User: The target is a 4Fe-4S ferredoxin from Prosthecochloris, and the binder is an 87-residue minibinder made mostly of helices.
Target sequence: MSDTAKKRRRGRLTVPRKEIAWYPTIEPDACNSCCSCYDFCPKGVFASGEVEGLRRRPKMEVTQPYNCIVLCTACEKVCAAGAISFPKREDFERYVEYYE
Starting binder sequence: SEEYFYVPDSPLVQEMFVTMAMMMRAVKEGNEEARKKYMKMFRRLVKKLKDEEDREFMKSWLREMIERTQSERLRELFMEMLRALES

A model of the two together, with the target as the first chain:
Amino acid sequence: MSDTAKKRRRGRLTVPRKEIAWYPTIEPDACNSCCSCYDFCPKGVFASGEVEGLRRRPKMEVTQPYNCIVLCTACEKVCAAGAISFPKREDFERYVEYYE
Amino acid sequence: SEEYFYVPDSPLVQEMFVTMAMMMRAVKEGNEEARKKYMKMFRRLVKKLKDEEDREFMKSWLREMIERTQSERLRELFMEMLRALES
């Protein structure tokens, strides 16, 4: 082995995805509608919300929460307004079995 | 069968996500100077990225972003990032 043992990051879920409440939460009052989370996330977790009339900017919404990769927090780094939060990682590690 | 997934939590991958976010912001703001600065940083990070699983993850991430985005300016940016990973 040429290096120290690599941290393995591939695994399987121990229960069906829909039983795992891991996904981003958007604070609507903090969201500035920049759409960076939508543009960044390849899993299609986000979409623009509905608005009444043309004078309002739609807020970003989590429309496909279960498309989010369990333990992924990448979109939090993209949100300059700080509107995105995630659950505690430590509460969800039991749902992941890493390959040996 | 159970869902297979990759957890994107390596320090280098996280640093690349931050750099990508800064480039996206620069493009949206029309800030070409910042875009060039962060693209140089991204290229340096790509040179450090030796783990094959991490490289394949980043390529896959970018390919999906390219396919999904409705912004031609962002698509061009993502294509430049992908080319850096493939070189």
How does the starting design sit on the target?

Reply: It sits in three patches. The binder's first strand runs beside a strand of the target: F5 shares a backbone-to-backbone H-bond with the target's G11 and rests on the target's I69 and V96. Helix 1 lies over a helical surface, with F17 against the target's F40 and A74, and K28 paired with the target's D39. Helix 3 places W61 and M65 by the target's F40, while E64 and R68 meet the target's P42. Binder acids D9, D51, E53 and D54 face the target's arginines R9, R10 and R89. Everything here, structures and binding changes alike, comes from a computer model judging predicted interfaces; nothing has been measured, and whether any of these designs really binds is unknown.

User: Start with a double mutant, A21E with M65F. A21 is on helix 1 and M65 on helix 3. Does the pair improve the predicted affinity for the target?

Reply: No, the predicted affinity is steady, so neither substitution is kept. A21 rests on the target's V78; E21 still does, and adds an H-bond to the target's S36. M65 touches the target's F40, and F65 spreads onto C41 and P42 as well. Elsewhere, though, W61 loses its H-bond to the backbone of the target's F40, and M20 and M24 come away from that ring. The likely reading is that gains and losses cancel.

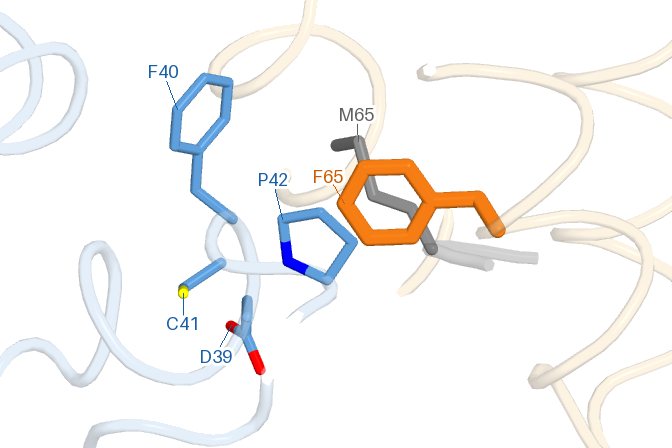
Close-up of M65F, with the old side chain gray, the new one orange and the target's D39, F40, C41 and P42 blue. In every panel, a dashed line is a polar contact in that particular model; the text follows the consensus of the predictions, so the two can differ.

User: Next is Q14M, on helix 1, where Q14 lies against the target's K77. Would this mutant be expected to bind weaker than the best design so far, or stronger?

Reply: Stronger, most likely, so M14 is carried forward. The contact itself keeps its partner: M14 lies against the target's K77 just as Q14 does. Q14 makes no H-bond there, so a plausible reason is that a nonpolar side chain suits the carbon chain of that lysine better than a polar amide. Two binder neighbors also gain contacts, F57 with the target's I69 and M65 with its C41.

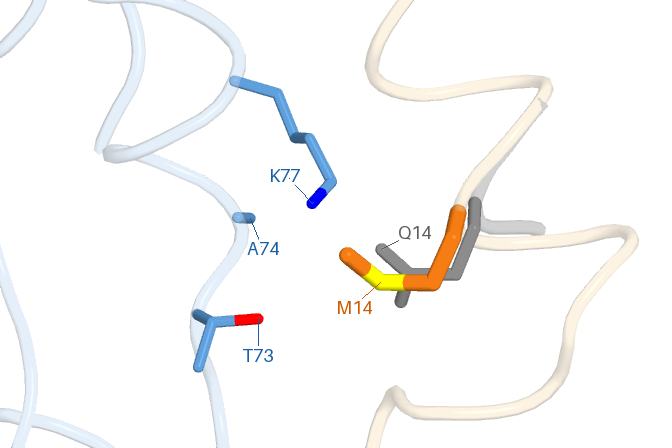
Close-up of Q14M, with the target's T73, A74 and K77.

User: Now E64W, on helix 3, where E64 meets the target's P42. How does this mutant compare with the best design so far in predicted affinity?

Reply: It is predicted to fall short, and E64 stays. W64 keeps the contact with the target's P42 and adds one with its K43, so local contact actually grows. What disappears is a negative charge beside a positively charged lysine, which may be part of the cost. Contacts also thin out elsewhere: the binder's Y4 leaves the target's R12, M65 leaves C41 and L74 leaves D39.

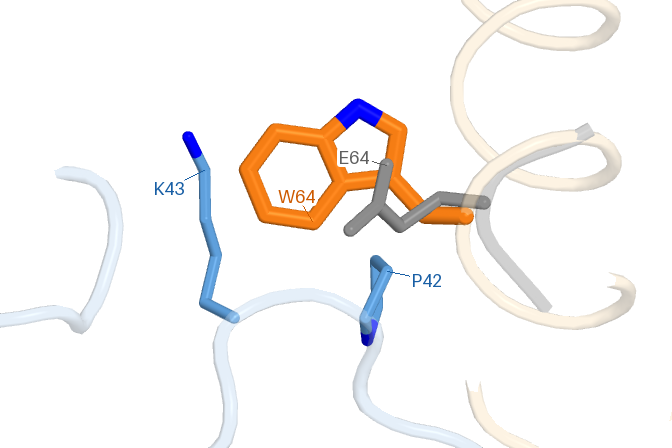
Close-up of E64W, with the target's P42 and K43.

User: Take F17G together with R68A. F17 is on helix 1, against the target's F40 and A74; R68 is on helix 3, against P42. Does this pair improve the predicted affinity?

Reply: No, the predicted affinity drops by a large margin, and both substitutions are discarded. G17 has no side chain and only grazes the target's F40, while A68 no longer keeps hold of the target at all. Binder residue F5 also loses contact with the target's G11 and L13, and K28 loses an H-bond to S36. A new salt bridge from E64 to the target's K43 does not make up for this. Losing the aromatic ring at 17 probably hurts, but the pair cannot show how the damage divides.

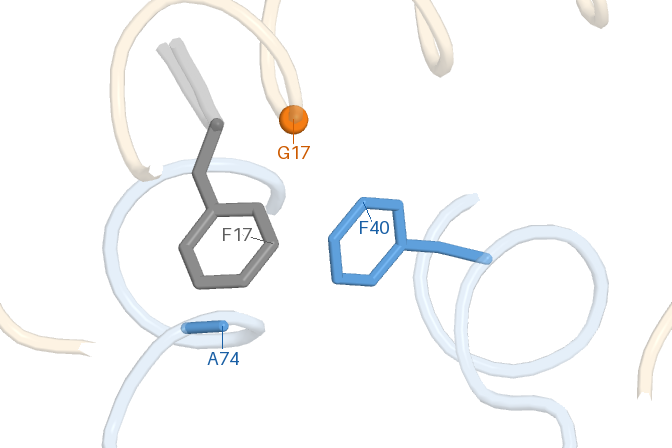
Close-up of F17G, with the target's F40 and A74.

User: K28N is on helix 1. K28 has a salt bridge with the target's D39 and H-bonds to S36 and to the backbone of C34. Would this mutant be expected to bind weaker than the best design so far, or stronger?

Reply: Probably neither; the two are predicted to be roughly equal, and K28 stays. That is surprising, because N28 is shorter and uncharged, and it gives up all three of those interactions, merely brushing the target's S36. Binder residue F5 also loses its contact with the target's V70. The contacts alone do not explain why the prediction holds level.

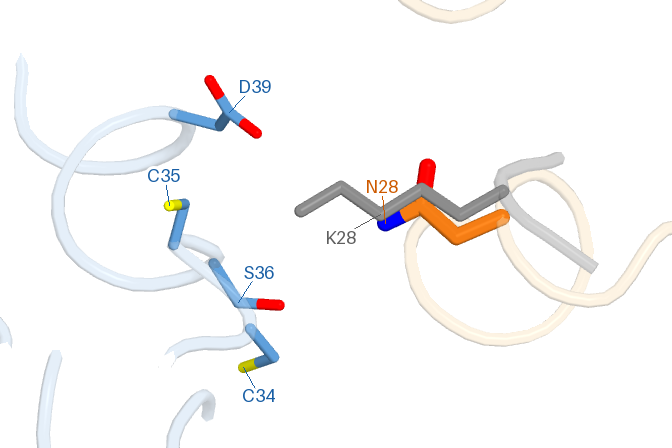
Close-up of K28N, with the target's C34, C35, S36 and D39.

User: Then E3H with M65L. E3 is in the loop before the first strand, just grazing the target's G11 and R12; M65 on helix 3 touches F40, C41 and P42. How does this double mutant compare with the best design so far?

Reply: It is predicted to outperform it, so H3 and L65 are both carried forward. H3 touches the target as lightly as E3 does. L65 keeps the target's F40 and P42 but lets go of C41. Nearby, the binder's E64 now forms a salt bridge with the target's K43, a pairing of opposite charges that may contribute. Y4 loses its contact with the target's R12. The two substitutions arrive together, so their shares are unknown.

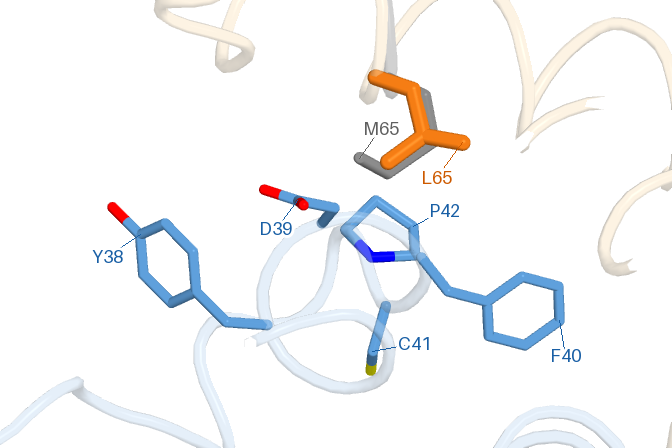
Close-up of M65L, with the target's Y38, D39, F40, C41 and P42.

User: Try Y6F with R25L. Y6 is on the first strand, against the target's R9; R25 is on helix 1, just reaching A80. Does the pair improve the predicted affinity?

Reply: No, the predicted affinity is steady, and neither substitution is kept. The whole pose shifts. F6 gains a backbone-to-backbone H-bond with the target's R9 and touches R9, R10, G11, L13, V96 and Y98. But the binder's F5 loses its own backbone H-bond with the target's G11, which Y4 takes over. L25 only skims the target's S36. The strand seems to trade one set of contacts for another, with no net gain.

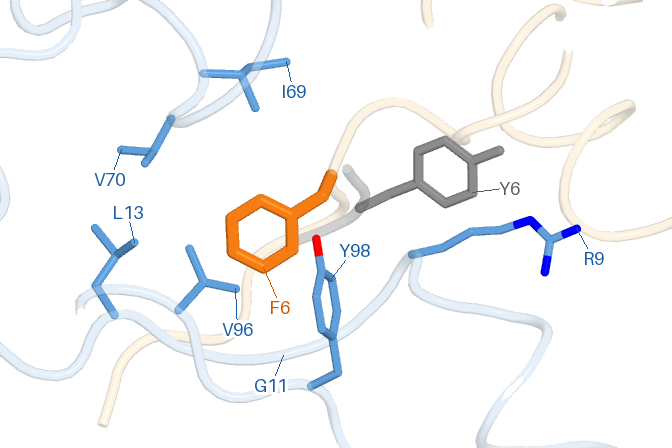
Close-up of Y6F, with the target's R9, G11, L13, I69, V70, V96 and Y98.

User: F5I is also on the first strand. F5 has the backbone H-bond with the target's G11 and touches G11, R12, L13, I69 and V96. Would this mutant be expected to bind weaker than the best design so far, or stronger?

Reply: Stronger, most likely, so I5 is carried forward. The backbone H-bond with the target's G11 survives. I5 drops R12 and I69 but keeps G11, L13 and V96 and adds V70. A branched aliphatic side chain probably suits this largely nonpolar strip of the target. The binder's H3 also settles in, with a backbone-to-backbone H-bond to the target's L13 and contact with P16.

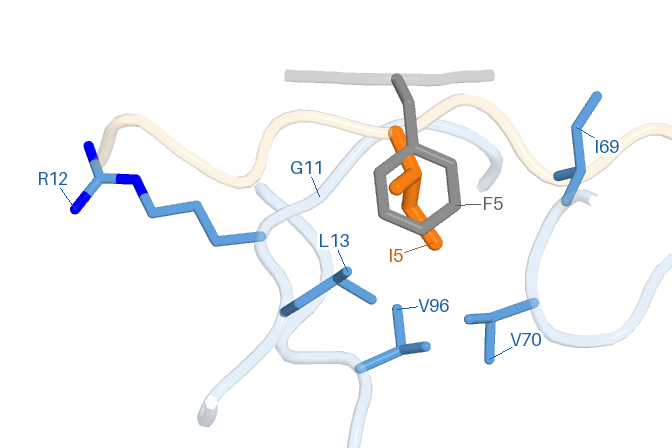
Close-up of F5I, with the target's G11, R12, L13, I69, V70 and V96.

User: F57Y adds a hydroxyl on helix 3, where F57 rests against the target's I69. How does this mutant compare with the best design so far in predicted affinity?

Reply: It is predicted to fall short, and F57 stays. Y57 only skims the target's I69. The likely reason is that a polar hydroxyl is poorly suited to a purely nonpolar neighbor. Among the binder's acids, D51 picks up a salt bridge with the target's R9 as D9 loses one, so that charge pairing is merely handed over.

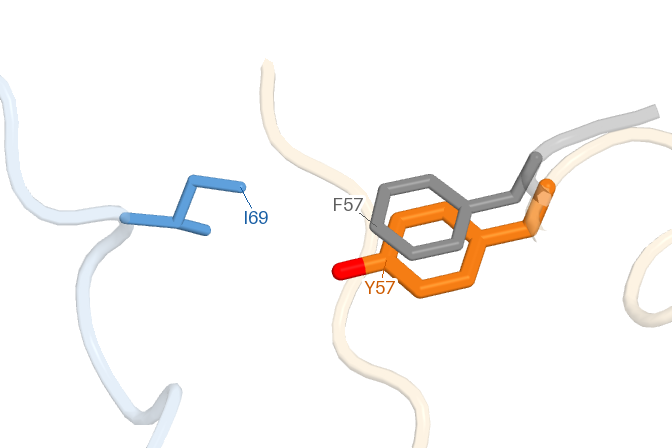
Close-up of F57Y, with the target's I69.

User: Next, Y4E with E53G. Y4 is on the first strand, against the target's Y99; E53 is on helix 3, in a salt bridge with R10. Does this pair improve the predicted affinity?

Reply: No, the predicted affinity is steady, and both substitutions are dropped. E4 replaces the aromatic contact with an H-bond to the target's Y99. G53 has no side chain to offer, so the salt bridge with the target's R10 is gone, and the binder's H3 leaves P16. The new H-bond may offset some of that, but the pair does not separate the two effects.

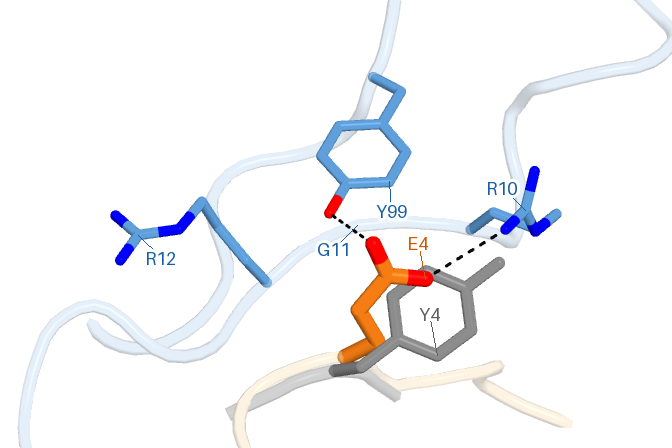
Close-up of Y4E, with the target's R10, G11, R12 and Y99.

User: R68I, alone this time, is on helix 3, where R68 meets the target's P42. Would this mutant be expected to bind weaker than the best design so far, or stronger?

Reply: Probably neither; roughly equal is the prediction, and R68 stays. I68 keeps the same contact with the target's P42. Proline's side chain is nonpolar, so this contact probably does not depend on the arginine's charge.

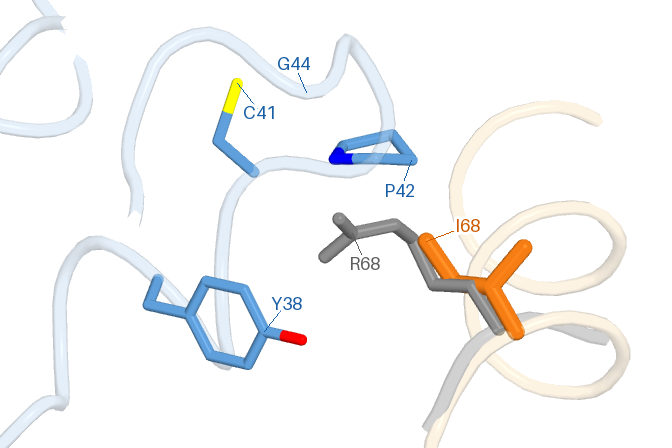
Close-up of R68I, with the target's Y38, C41, P42 and G44.

User: H3D returns to the loop before the first strand. H3 has its backbone H-bond with the target's L13 and touches L13 and P16. How does this mutant compare with the best design so far?

Reply: It is predicted to match it closely, so H3 stays. D3 keeps the backbone-to-backbone H-bond with the target's L13 but loses the side-chain contact with L13 and P16. The surviving backbone bond may be why the smaller, charged side chain costs little.

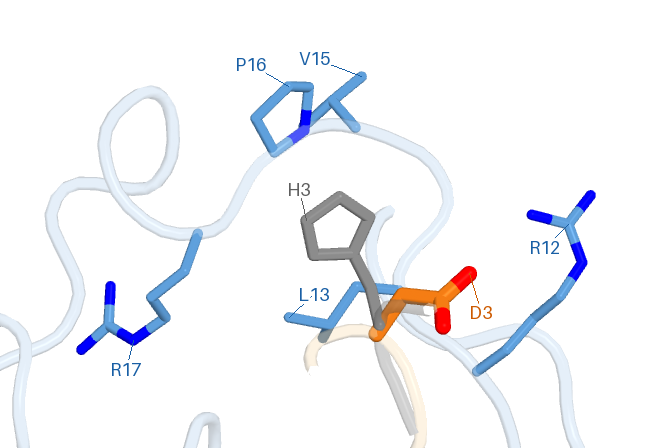
Close-up of H3D, with the target's R12, L13, V15, P16 and R17.

User: Y4E comes back, now with A21G. Y4 touches the target's Y99, and A21 on helix 1 touches V78. Does this pair improve the predicted affinity?

Reply: No, the predicted affinity is steady, and neither substitution is kept. E4 makes a salt bridge with the target's R10 and stays by Y99, with an H-bond to it. G21 only grazes the target's V78, and the binder's H3 again leaves P16, while W61 gains contact with A74. The new charge pairing may balance the lost contacts.

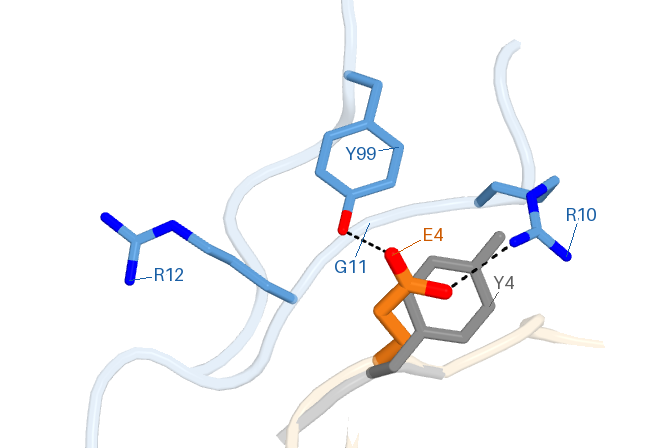
Close-up of Y4E, paired here with A21G, with the target's R10, G11, R12 and Y99.

User: Consider H3I with R68V. H3 has the backbone H-bond with the target's L13, and R68 rests on P42. Would this mutant be expected to bind weaker than the best design so far, or stronger?

Reply: Weaker, most likely, and both substitutions are discarded. I3 loses the backbone H-bond with the target's L13 and only skims G11, R12 and Y99. V68 hardly reaches the target's P42. The disturbance spreads: the binder's V7 loses its backbone H-bond with the target's R9 and its contact with Y98, and P8 leaves C72. Losing two backbone H-bonds probably accounts for part of the drop, though the pair does not show which substitution is responsible.

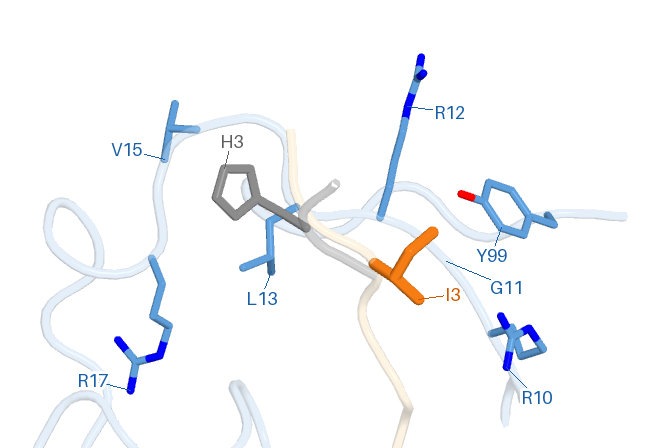
Close-up of H3I, with the target's R10, G11, R12, L13, V15, R17 and Y99.

User: E53D shortens an acid on helix 3 that has a salt bridge with the target's R10. How does this mutant compare with the best design so far in predicted affinity?

Reply: It is predicted to match it closely, and E53 stays. D53 keeps both the contact and the salt bridge with the target's R10, as expected when the negative charge is retained. Around it, D51 gains a salt bridge with the target's R9 and D54 touches it, while D9 loses its link to R9 and Y6 its contact with R10.

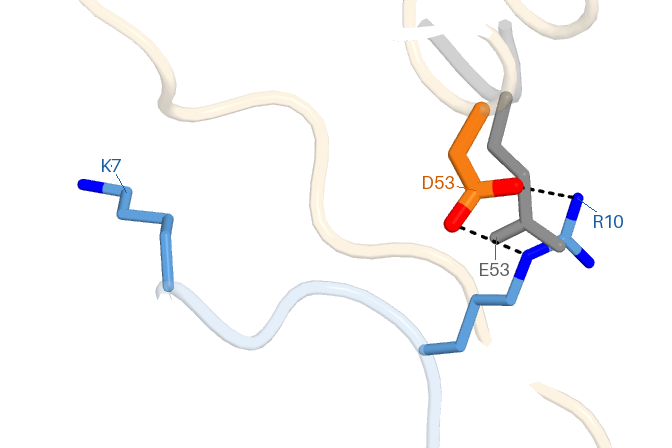
Close-up of E53D, with the target's K7 and R10.

User: D9E does the reverse, lengthening an acid in the loop after the first strand. D9 has salt bridges with the target's R9 and R89. Does it improve the predicted affinity?

Reply: No, the predicted affinity is steady, and D9 stays. E9 keeps the salt bridge with the target's R89, loses the one with R9 and gains an H-bond to Y98. The binder's D51 takes up the salt bridge with R9, and D54 moves against it. With the same charge at 9 and another acid covering R9, little changes overall.

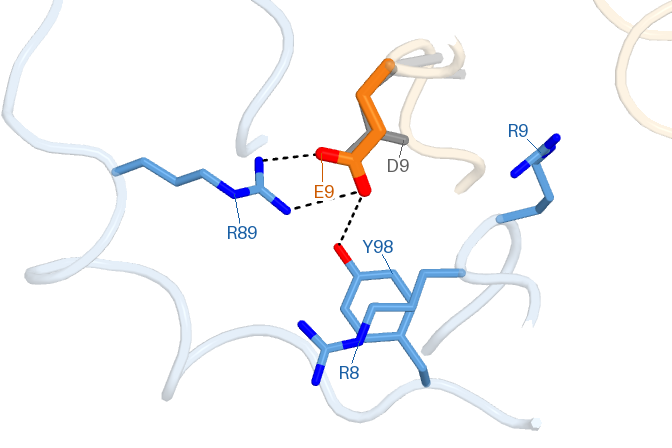
Close-up of D9E, with the target's R8, R9, R89 and Y98.

User: Last, W61R with E64D, both on helix 3. W61 touches the target's F40 and P42 and H-bonds to the backbone of F40; E64 touches P42 and has a salt bridge with K43. Would this mutant be expected to bind weaker than the best design so far, or stronger?

Reply: Weaker, most likely, and neither substitution is kept. R61 reproduces the listed contacts of W61, including the H-bond to the backbone of the target's F40. D64 loses the salt bridge with the target's K43 and only grazes P42, perhaps because its side chain is shorter. The binder's Y6 also leaves the target's R10, and F57 leaves I69. Losing the tryptophan's ring may matter too, but the pair cannot settle that.

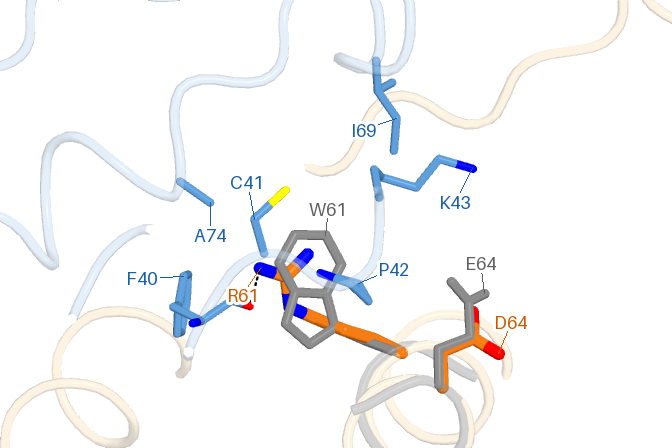
Close-up of W61R and E64D, with the target's F40, C41, P42, K43, I69 and A74.

User: Which design comes out best overall, and what does this target want from a binder?

Reply: The best is the starting design with Q14M, E3H, M65L and F5I, and it is predicted to bind far more strongly than the start.
Final binder sequence: SEHYIYVPDSPLVMEMFVTMAMMMRAVKEGNEEARKKYMKMFRRLVKKLKDEEDREFMKSWLRELIERTQSERLRELFMEMLRALES

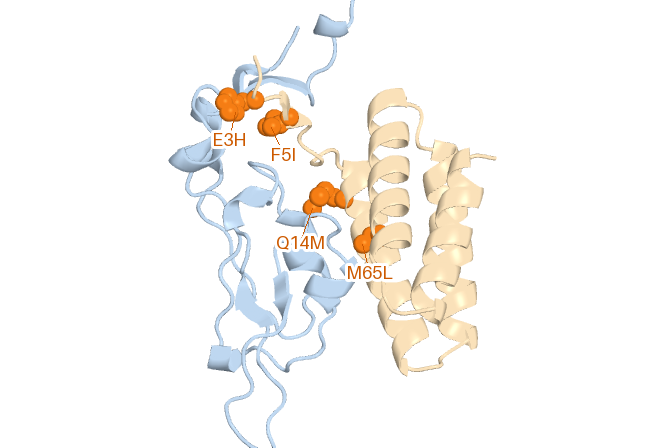
The whole final complex, target pale blue and binder pale orange, with the side chains that differ from the start as orange spheres.

User: And the lessons, position by position?

Reply: On the first strand, the predictions favor a branched aliphatic at 5, against the target's G11, L13, V70 and V96, with the backbone H-bond to G11 intact. Position 4 tolerates Y or E in the pairs tried. At 3, H and D both keep the backbone H-bond to the target's L13 and score alike; I loses it, in a weaker mutant that also changes 68.

On helix 1, they favor nonpolar M at 14, along the target's K77. An aromatic at 17, against F40 and A74, looks worth keeping, though its removal is tested only alongside R68A. K28 makes several polar contacts, yet replacing it with N costs nothing in the prediction.

On helix 3, they favor F at 57, where a hydroxyl beside the target's I69 is unwelcome, and E at 64, near K43: W is worse there, and D is worse in a pair with W61R. Keeping W61 is therefore prudent rather than proven. L65 suits the target's F40 and P42, but it arrives with E3H, so its own share is uncertain. Position 68 accepts R or I against P42; the smaller A and V appear only in weaker pairs.

Acids at 9 and 53 suit the target's arginines, and D and E serve equally well at each. What the predictions advise against is opening a gap under the target's F40, placing polar groups against its nonpolar patches, and disturbing the backbone H-bonds along its strand.